Client: My target is an IDEAL domain-containing protein from Bacillaceae: MNQLHQQSLYQKGDWVKGKSVHDELIHGYVESVNNYLGTIKIFVLECDNPETVGKTIETFQNRIAQLEEPDFEKDESYLLNLIEVSLITKDKEWFMELSDQLNQLRNESEEVIPC

My starting design is a 94-residue minibinder: GLSRKELDRRYDELLEQGKRDFEELLKRIDLNDPEHAEAVSLALALVEAAHAARIGRPPRREVSDFEYERILAFAKRNGITSAQLINFAWNLAN

Predicted starting complex, target first:
Amino acid sequence: MNQLHQQSLYQKGDWVKGKSVHDELIHGYVESVNNYLGTIKIFVLECDNPETVGKTIETFQNRIAQLEEPDFEKDESYLLNLIEVSLITKDKEWFMELSDQLNQLRNESEEVIPC
Amino acid sequence: GLSRKELDRRYDELLEQGKRDFEELLKRIDLNDPEHAEAVSLALALVEAAHAARIGRPPRREVSDFEYERILAFAKRNGITSAQLINFAWNLAN
């Protein structure tokens, strides 16, 4: 009967990020979960709409994710941004270091025989 | 992954690409739009903070994880990359 609602991925107190039903970018913590409707109530700590900060909003579970401490060294997008900074500041040594880090990240996600 | 020889050649190519990216974004970014102006200002702050960290100096301001996500969201919404926005903001200021 409730095969799509086996077990909640979210618990009260979980730190989350995502988007409101109005596409506001939010960070906050879970106040309650409704697995029957697939919705979640979040107390908003940060938002790109200042009027929403400090309020509890309801959005869909598939619009949010756990706010975990990211390993920025593993985030390809972050590395690409730092590589751009190295280019515009003309820091070739840093560019080479960051590019090596990017190569390592990509090799971890691919089956590649080392040369 | 790219070899070190390929990275050396790519460095020069990417510097030239940055010039073309700047000219393209001049046509697409409207600094009279407060949202665009804010995004450019945040991107510049990100570059300045990253550069300051690289050279061992304190930044004029820090960029929070939330502000970083706002840069990414703006770029995605406008069909550009955050790297292109970073490049634009820096070249505009310098």

What does the site look like?

Consultant: It centres on a helical stretch of the target, where nonpolar Val85, Leu87, Ile88 and Phe95 lie among polar Asn81 and charged Asp91, Lys92 and Glu97. The binder's third helix also reaches neighbouring strands. All structures here are computed, so every effect on binding is a prediction, not a measurement. Each mutant is compared with the template, the best design so far.

Client: What happens with binder Leu15 to Tyr, Val47 to Tyr and Trp90 to Asn?

Consultant: The modelled interaction gets much weaker. In the template, Leu15 touches target Leu87, Val47 meets target Val85 and Ile88, and Trp90 also covers Ile88. The mutant cannot be placed reliably. Disrupted nonpolar packing is plausible, but no single substitution can be blamed.

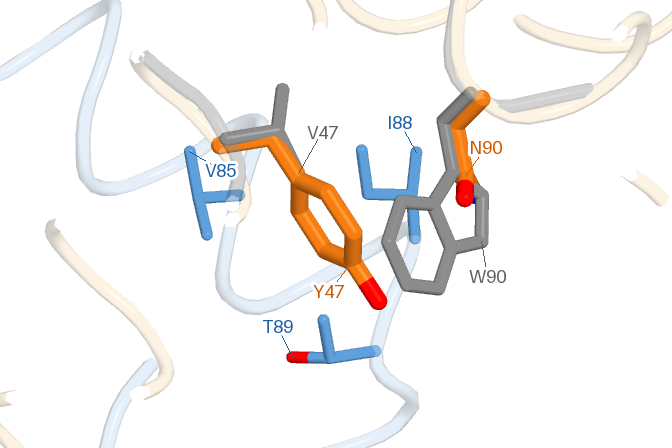
Val47 to Tyr and Trp90 to Asn are overlaid on the earlier pose, with old side chains gray, new ones orange, and target Val85, Ile88 and Thr89 blue. The close-ups each come from a single predicted structure, whose polar contacts are dashed; the text goes by what most predictions agree on, which may be fewer bonds.

Client: And Tyr11 to Val with Ala83 to Thr?

Consultant: This pair greatly weakens the modelled interaction, leaving no dependable pose. Tyr11, in helix 1, normally lies against target Leu87, Lys92 and Phe95. Ala83, in helix 4, touches target Glu84 and makes a backbone hydrogen bond to target Asn81. Either change could be responsible.

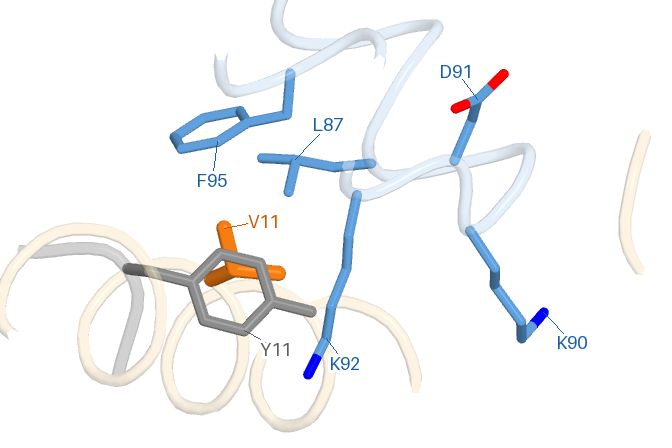
Tyr11 to Val is shown near target Leu87, Lys92 and Phe95.

Client: What about Phe66 to Glu, in helix 3?

Consultant: Predicted strength stays about level. The ring's contacts with target Leu25, His27, Glu46 and Cys47 give way to a glutamate contact with target Tyr29. The binder shifts, and its Glu69 loses a salt bridge to target Lys17, so these contacts appear replaceable.

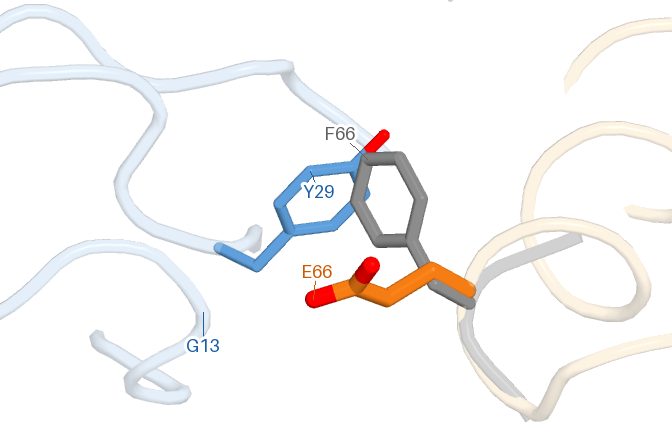
Phe66 to Glu appears near target Gly13 and Tyr29, with the old binder overlaid on the new pose.

Client: What does Tyr11 to Lys do alone?

Consultant: It makes the modelled interaction far weaker, with no trustworthy placement. Lysine probably cannot replace the ring's broad contact with target Leu87 and Phe95, and it would bring positive charge near target Lys92.

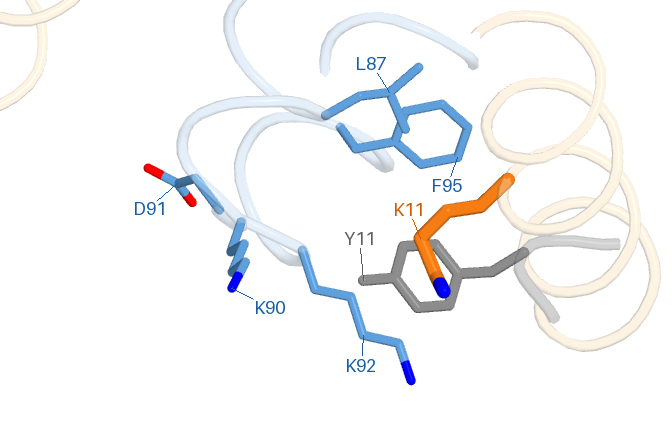
Tyr11 to Lys is drawn with target Leu87, Lys92 and Phe95.

Client: How about Leu46 to Trp, in helix 2?

Consultant: The modelled interaction gets stronger. Leucine has no consistent partner, whereas tryptophan reaches target Tyr78, Asn81, Leu82 and Val85. Its large ring likely buries surface that leucine leaves uncovered. This mutant becomes the template.

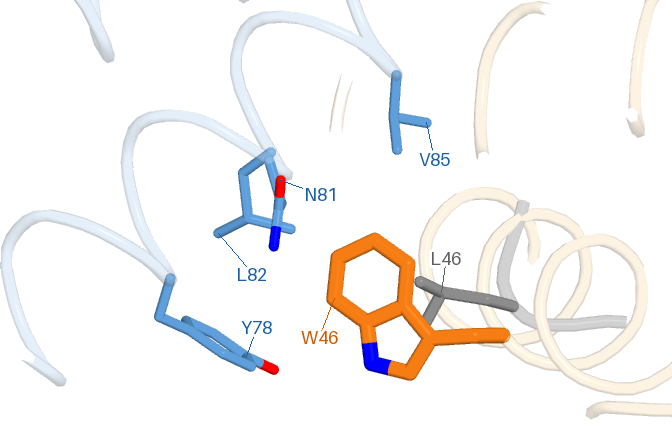
Leu46 to Trp is shown beside target Tyr78, Asn81, Leu82 and Val85.

Client: And His51 to Leu together with Phe66 to Glu?

Consultant: There is little change in the modelled interaction. In helix 2, Leu51 keeps histidine's contact with target Thr89 and adds target Val85, which binder Ala50 stops touching. Glu66 gives up the ring's contacts without finding others. Neither substitution is kept.

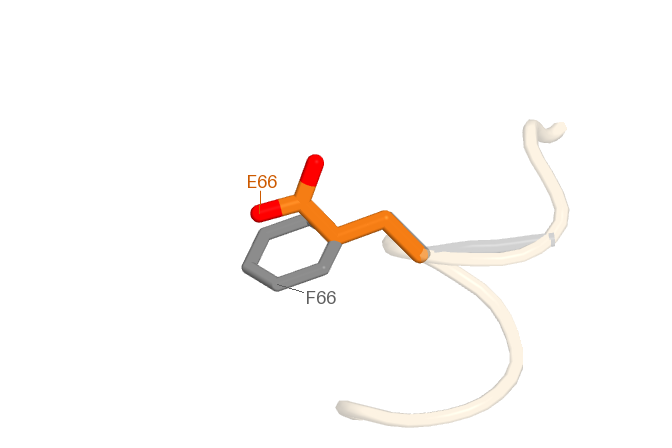
Phe66 to Glu is shown with the old binder on the new pose and no target residue close enough to draw.

Client: What about Ala50 to Trp?

Consultant: The modelled interaction is about as strong as before. This helix 2 position trades target Val85 for Tyr78, Leu82 and Trp94, including a hydrogen bond to Tyr78. The contacts do not explain why nothing is gained, and alanine stays.

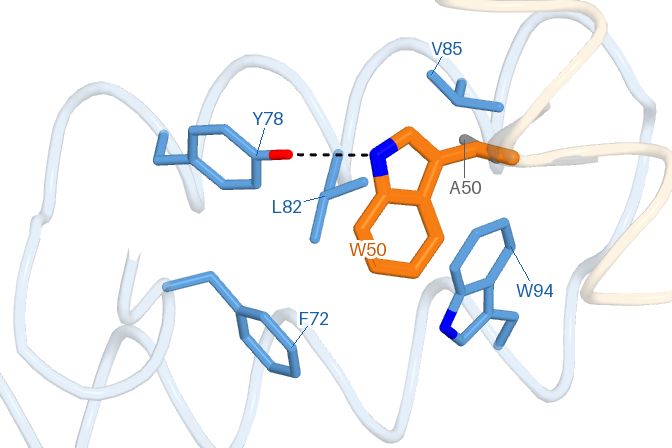
Ala50 to Trp appears among target Tyr78, Leu82, Val85 and Trp94.

Client: How does Phe66 to Glu fare alone on this template?

Consultant: It leaves predicted strength essentially unchanged. Phenylalanine touches target Leu25, Ile26, His27, Glu46 and Cys47, while glutamate has no lasting contact. That suggests the ring's packing brings little net benefit.

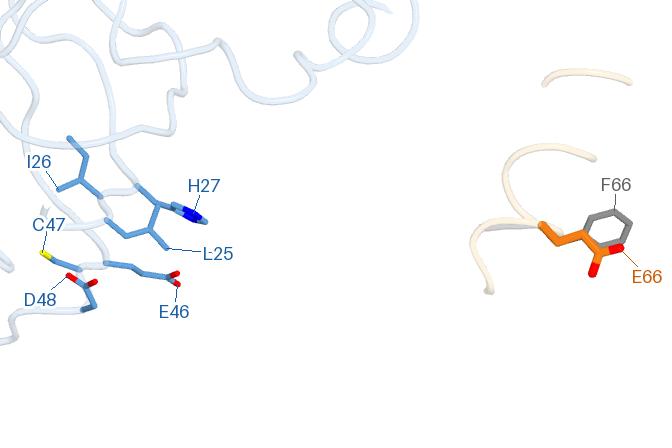
Phe66 to Glu is drawn near target Leu25, Ile26, His27, Glu46 and Cys47.

Client: And Trp46 to Val?

Consultant: The modelled interaction becomes much weaker. Contacts with target Tyr78, Asn81, Leu82 and Val85 disappear, and binder Trp90 loses target Thr89. Like leucine, valine seems too small to cover this patch, so the template keeps tryptophan.

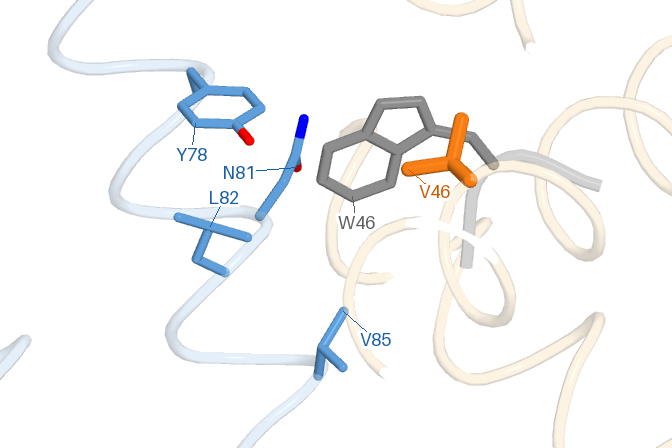
Trp46 to Val is shown with target Tyr78, Asn81, Leu82 and Val85.

Client: What does Arg4 to Pro do?

Consultant: The modelled interaction holds steady. Both residues only graze target Met96. Proline often disrupts helices, but may be tolerated so near the start of helix 1. It is not carried forward.

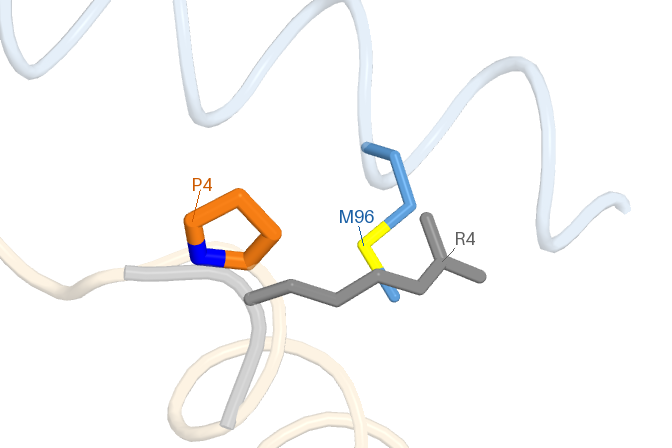
Arg4 to Pro appears beside target Met96.

Client: And Leu7 to Thr, in the same helix?

Consultant: Predicted strength is much the same, so leucine stays. It rests against target Met96 and Ser99, while threonine meets target Phe95 and Met96, apparently an even exchange.

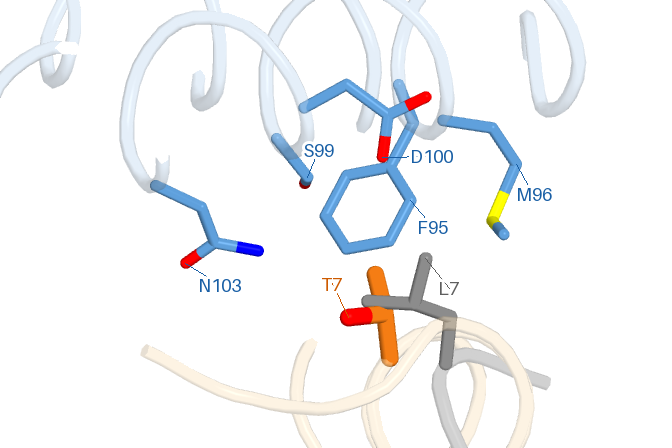
Leu7 to Thr is drawn near target Phe95, Met96 and Ser99.

Client: What happens with Tyr11 to Lys plus Val47 to Lys?

Consultant: A far weaker modelled interaction results, without a reliable pose. The template's Tyr11 covers target Leu87, Lys92 and Phe95, and its Val47 touches target Ile88. Lys11 alone is very damaging in the starting design, so this says little about Lys47.

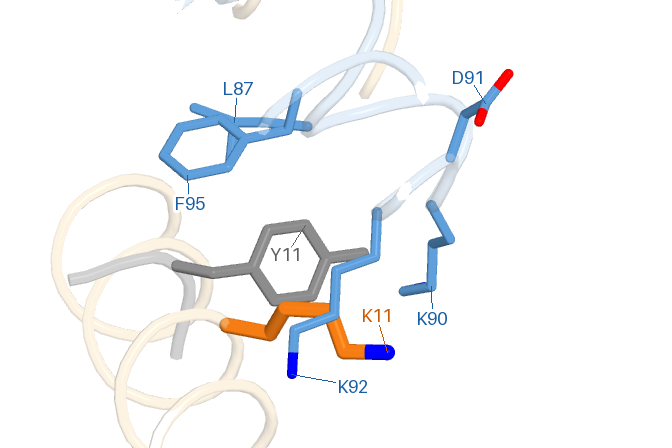
Tyr11 to Lys is overlaid on the earlier pose near target Leu87, Lys92 and Phe95.

Client: How about Val47 to Ala with Phe66 to Ser?

Consultant: Together they strengthen the modelled interaction, and both enter the template. Where valine sits against target Ile88, alanine only brushes it and Val85. Serine gives up the patch around target His27 and just reaches target Tyr29. Removing bulk may let the binder settle differently, but the contacts alone do not explain the gain.

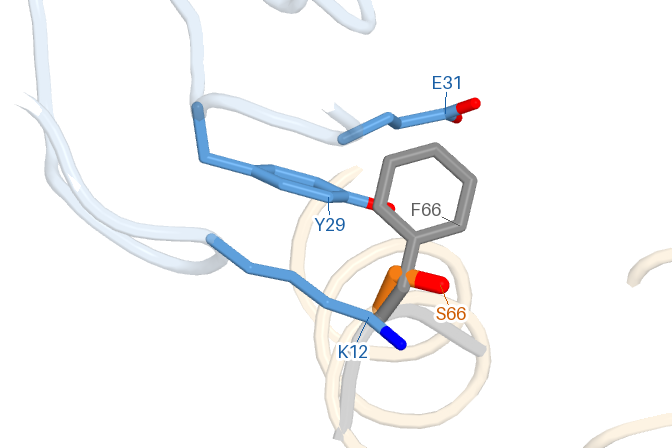
Phe66 to Ser appears near target Lys12, Tyr29 and Glu31, with the old binder on the new pose.

Client: What about the binder's Glu69 to Ala?

Consultant: The modelled interaction grows stronger. Glutamate touches target Tyr29, whereas alanine nestles against target Trp15, Leu45 and Phe72. Binder Asp65, Tyr68 and Leu72 also gain contact with that phenylalanine. A small, uncharged side chain probably lets helix 3 lie closer to this nonpolar surface. Ala69 joins the template.

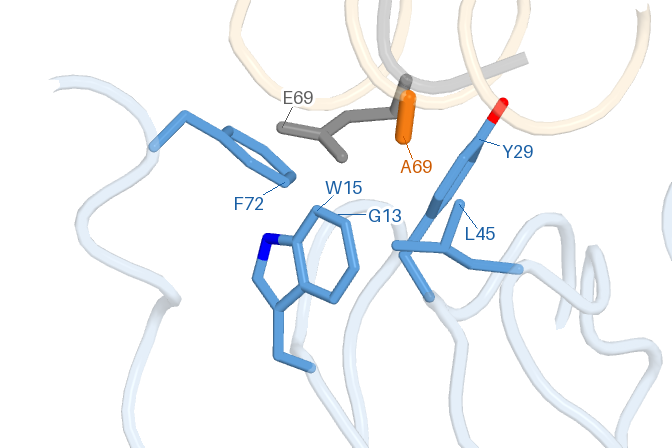
Glu69 to Ala is shown among target Trp15, Tyr29, Leu45 and Phe72.

Client: And Arg54 to Val, in helix 2?

Consultant: Predicted strength hardly moves. Valine keeps the contact with target Trp94 but loses salt bridges to target Asp91 and Glu97. Such bridges may add little because water also solvates the charges well. The template retains arginine.

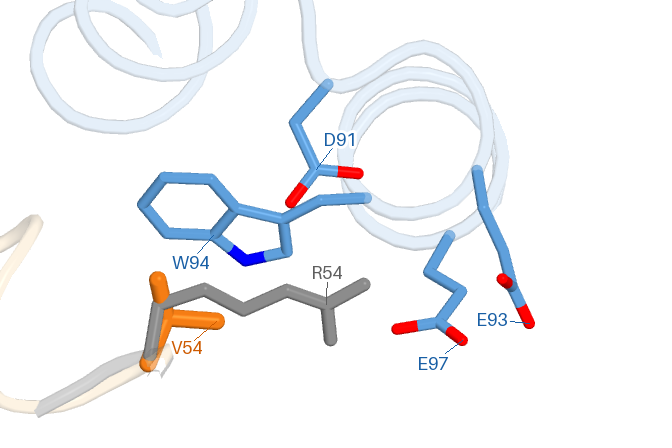
Arg54 to Val is drawn with target Asp91, Trp94 and Glu97.

Client: What do Leu2 to Met and Arg77 to Ser do?

Consultant: They leave the modelled interaction much weaker. Arg77, in helix 3, hydrogen-bonds to the backbone of target Glu51 and Val53 and touches target Lys55 despite their like charges. Serine scarcely reaches Val53, which binder Lys76 also loses. In the binder's opening loop, position 2 trades target Cys115 for a glancing contact with Asn103. The lost hydrogen bonds are a plausible cause, though the two effects cannot be separated.

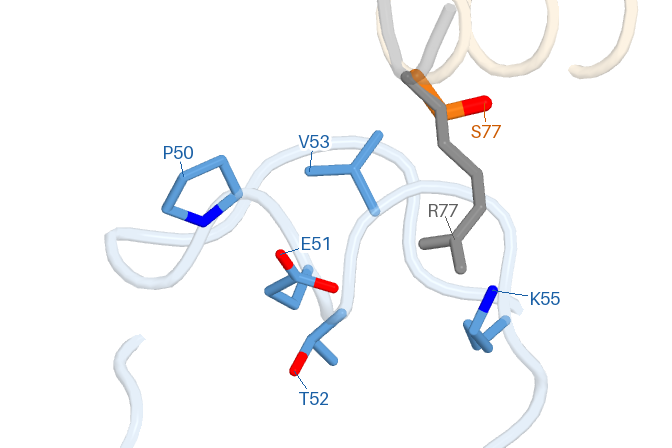
Arg77 to Ser appears near target Glu51, Val53 and Lys55.

Client: What about Ala47 to Val?

Consultant: The modelled interaction is about equally strong, and alanine stays. Valine makes fuller contact with target Val85 and Ile88, and binder Arg77 gains packing against target Val53. This hints that Ser66 drives the earlier paired gain, although the template has since changed.

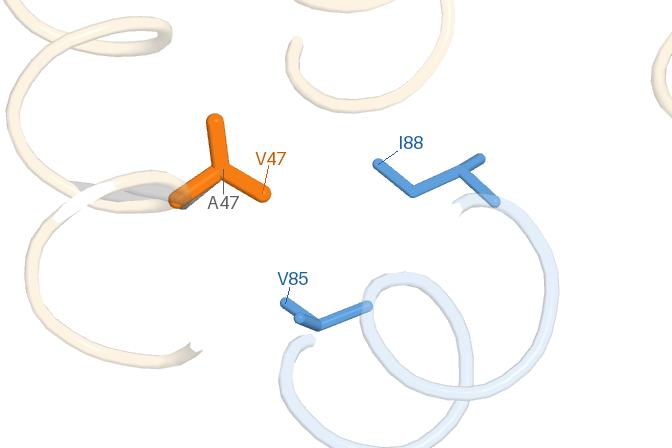
Ala47 to Val is shown beside target Val85 and Ile88.

Client: And Trp46 to Phe, Arg60 to Glu and Ser66 to Gln?

Consultant: This mutant has a stronger modelled interaction and becomes the template. Phe46 keeps tryptophan's target partners, Tyr78, Asn81, Leu82 and Val85. Loop position 60 has no stable contact either way. Gln66 retains target Tyr29, adds target Trp15 and Gly13, and hydrogen-bonds to the Gly13 backbone. Binder Trp90 also gains a hydrogen bond to the backbone of target Ile88. Glutamine's longer reach may help, but no substitution is isolated.

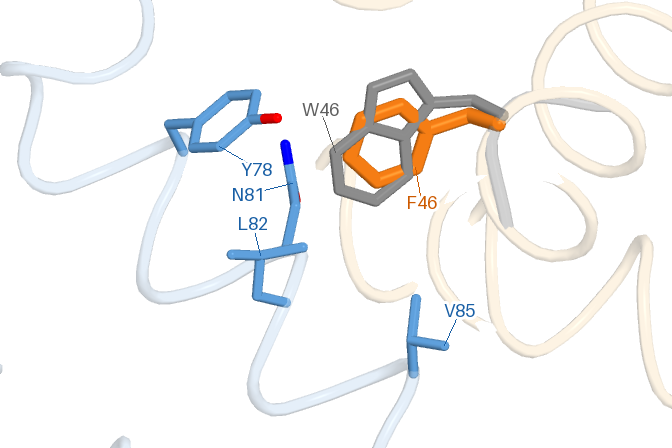
Trp46 to Phe is drawn with target Tyr78, Asn81, Leu82 and Val85.

Client: Which design ranks highest overall?

Consultant: That one, with a predicted interaction far stronger than the starting design's. It differs by Phe46, Ala47, Glu60, Gln66 and Ala69: GLSRKELDRRYDELLEQGKRDFEELLKRIDLNDPEHAEAVSLALAFAEAAHAARIGRPPEREVSDQEYARILAFAKRNGITSAQLINFAWNLAN

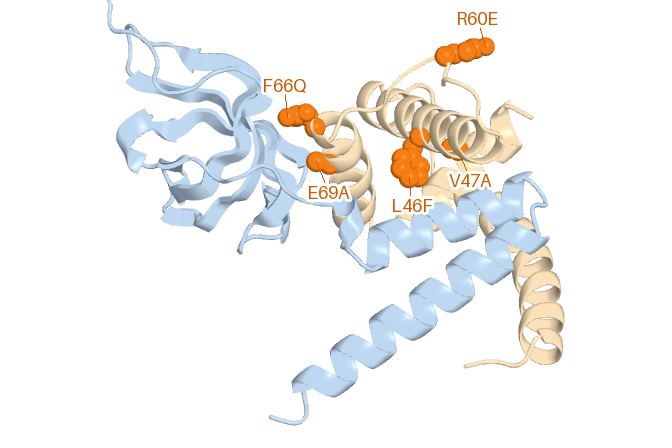
The whole complex shows the target in pale blue and the binder in pale orange, with side chains that differ from the start as orange spheres.

Client: So what does this target want from a binder?

Consultant: The predictions favor aromatic rings at two binder positions: Tyr11 against target Leu87 and Phe95, and Phe or Trp at 46 against target Tyr78, Leu82 and Val85. Along helix 3, they favor small, nonpolar Ala69 facing target Trp15, Leu45 and Phe72. Long hydrogen-bond donors that reach the target backbone, Gln66 and Arg77, also appear suitable, though that evidence comes from combined substitutions.

Binder positions 4, 7, 50, 51 and 54 tolerate the replacements tried, and 47 accepts Ala or Val. Preserving helix 4's contacts with target Asn81, Glu84 and Ile88 seems prudent. The predictions argue against lysine at binder position 11, a smaller aliphatic side chain at 46, and glutamate at 69.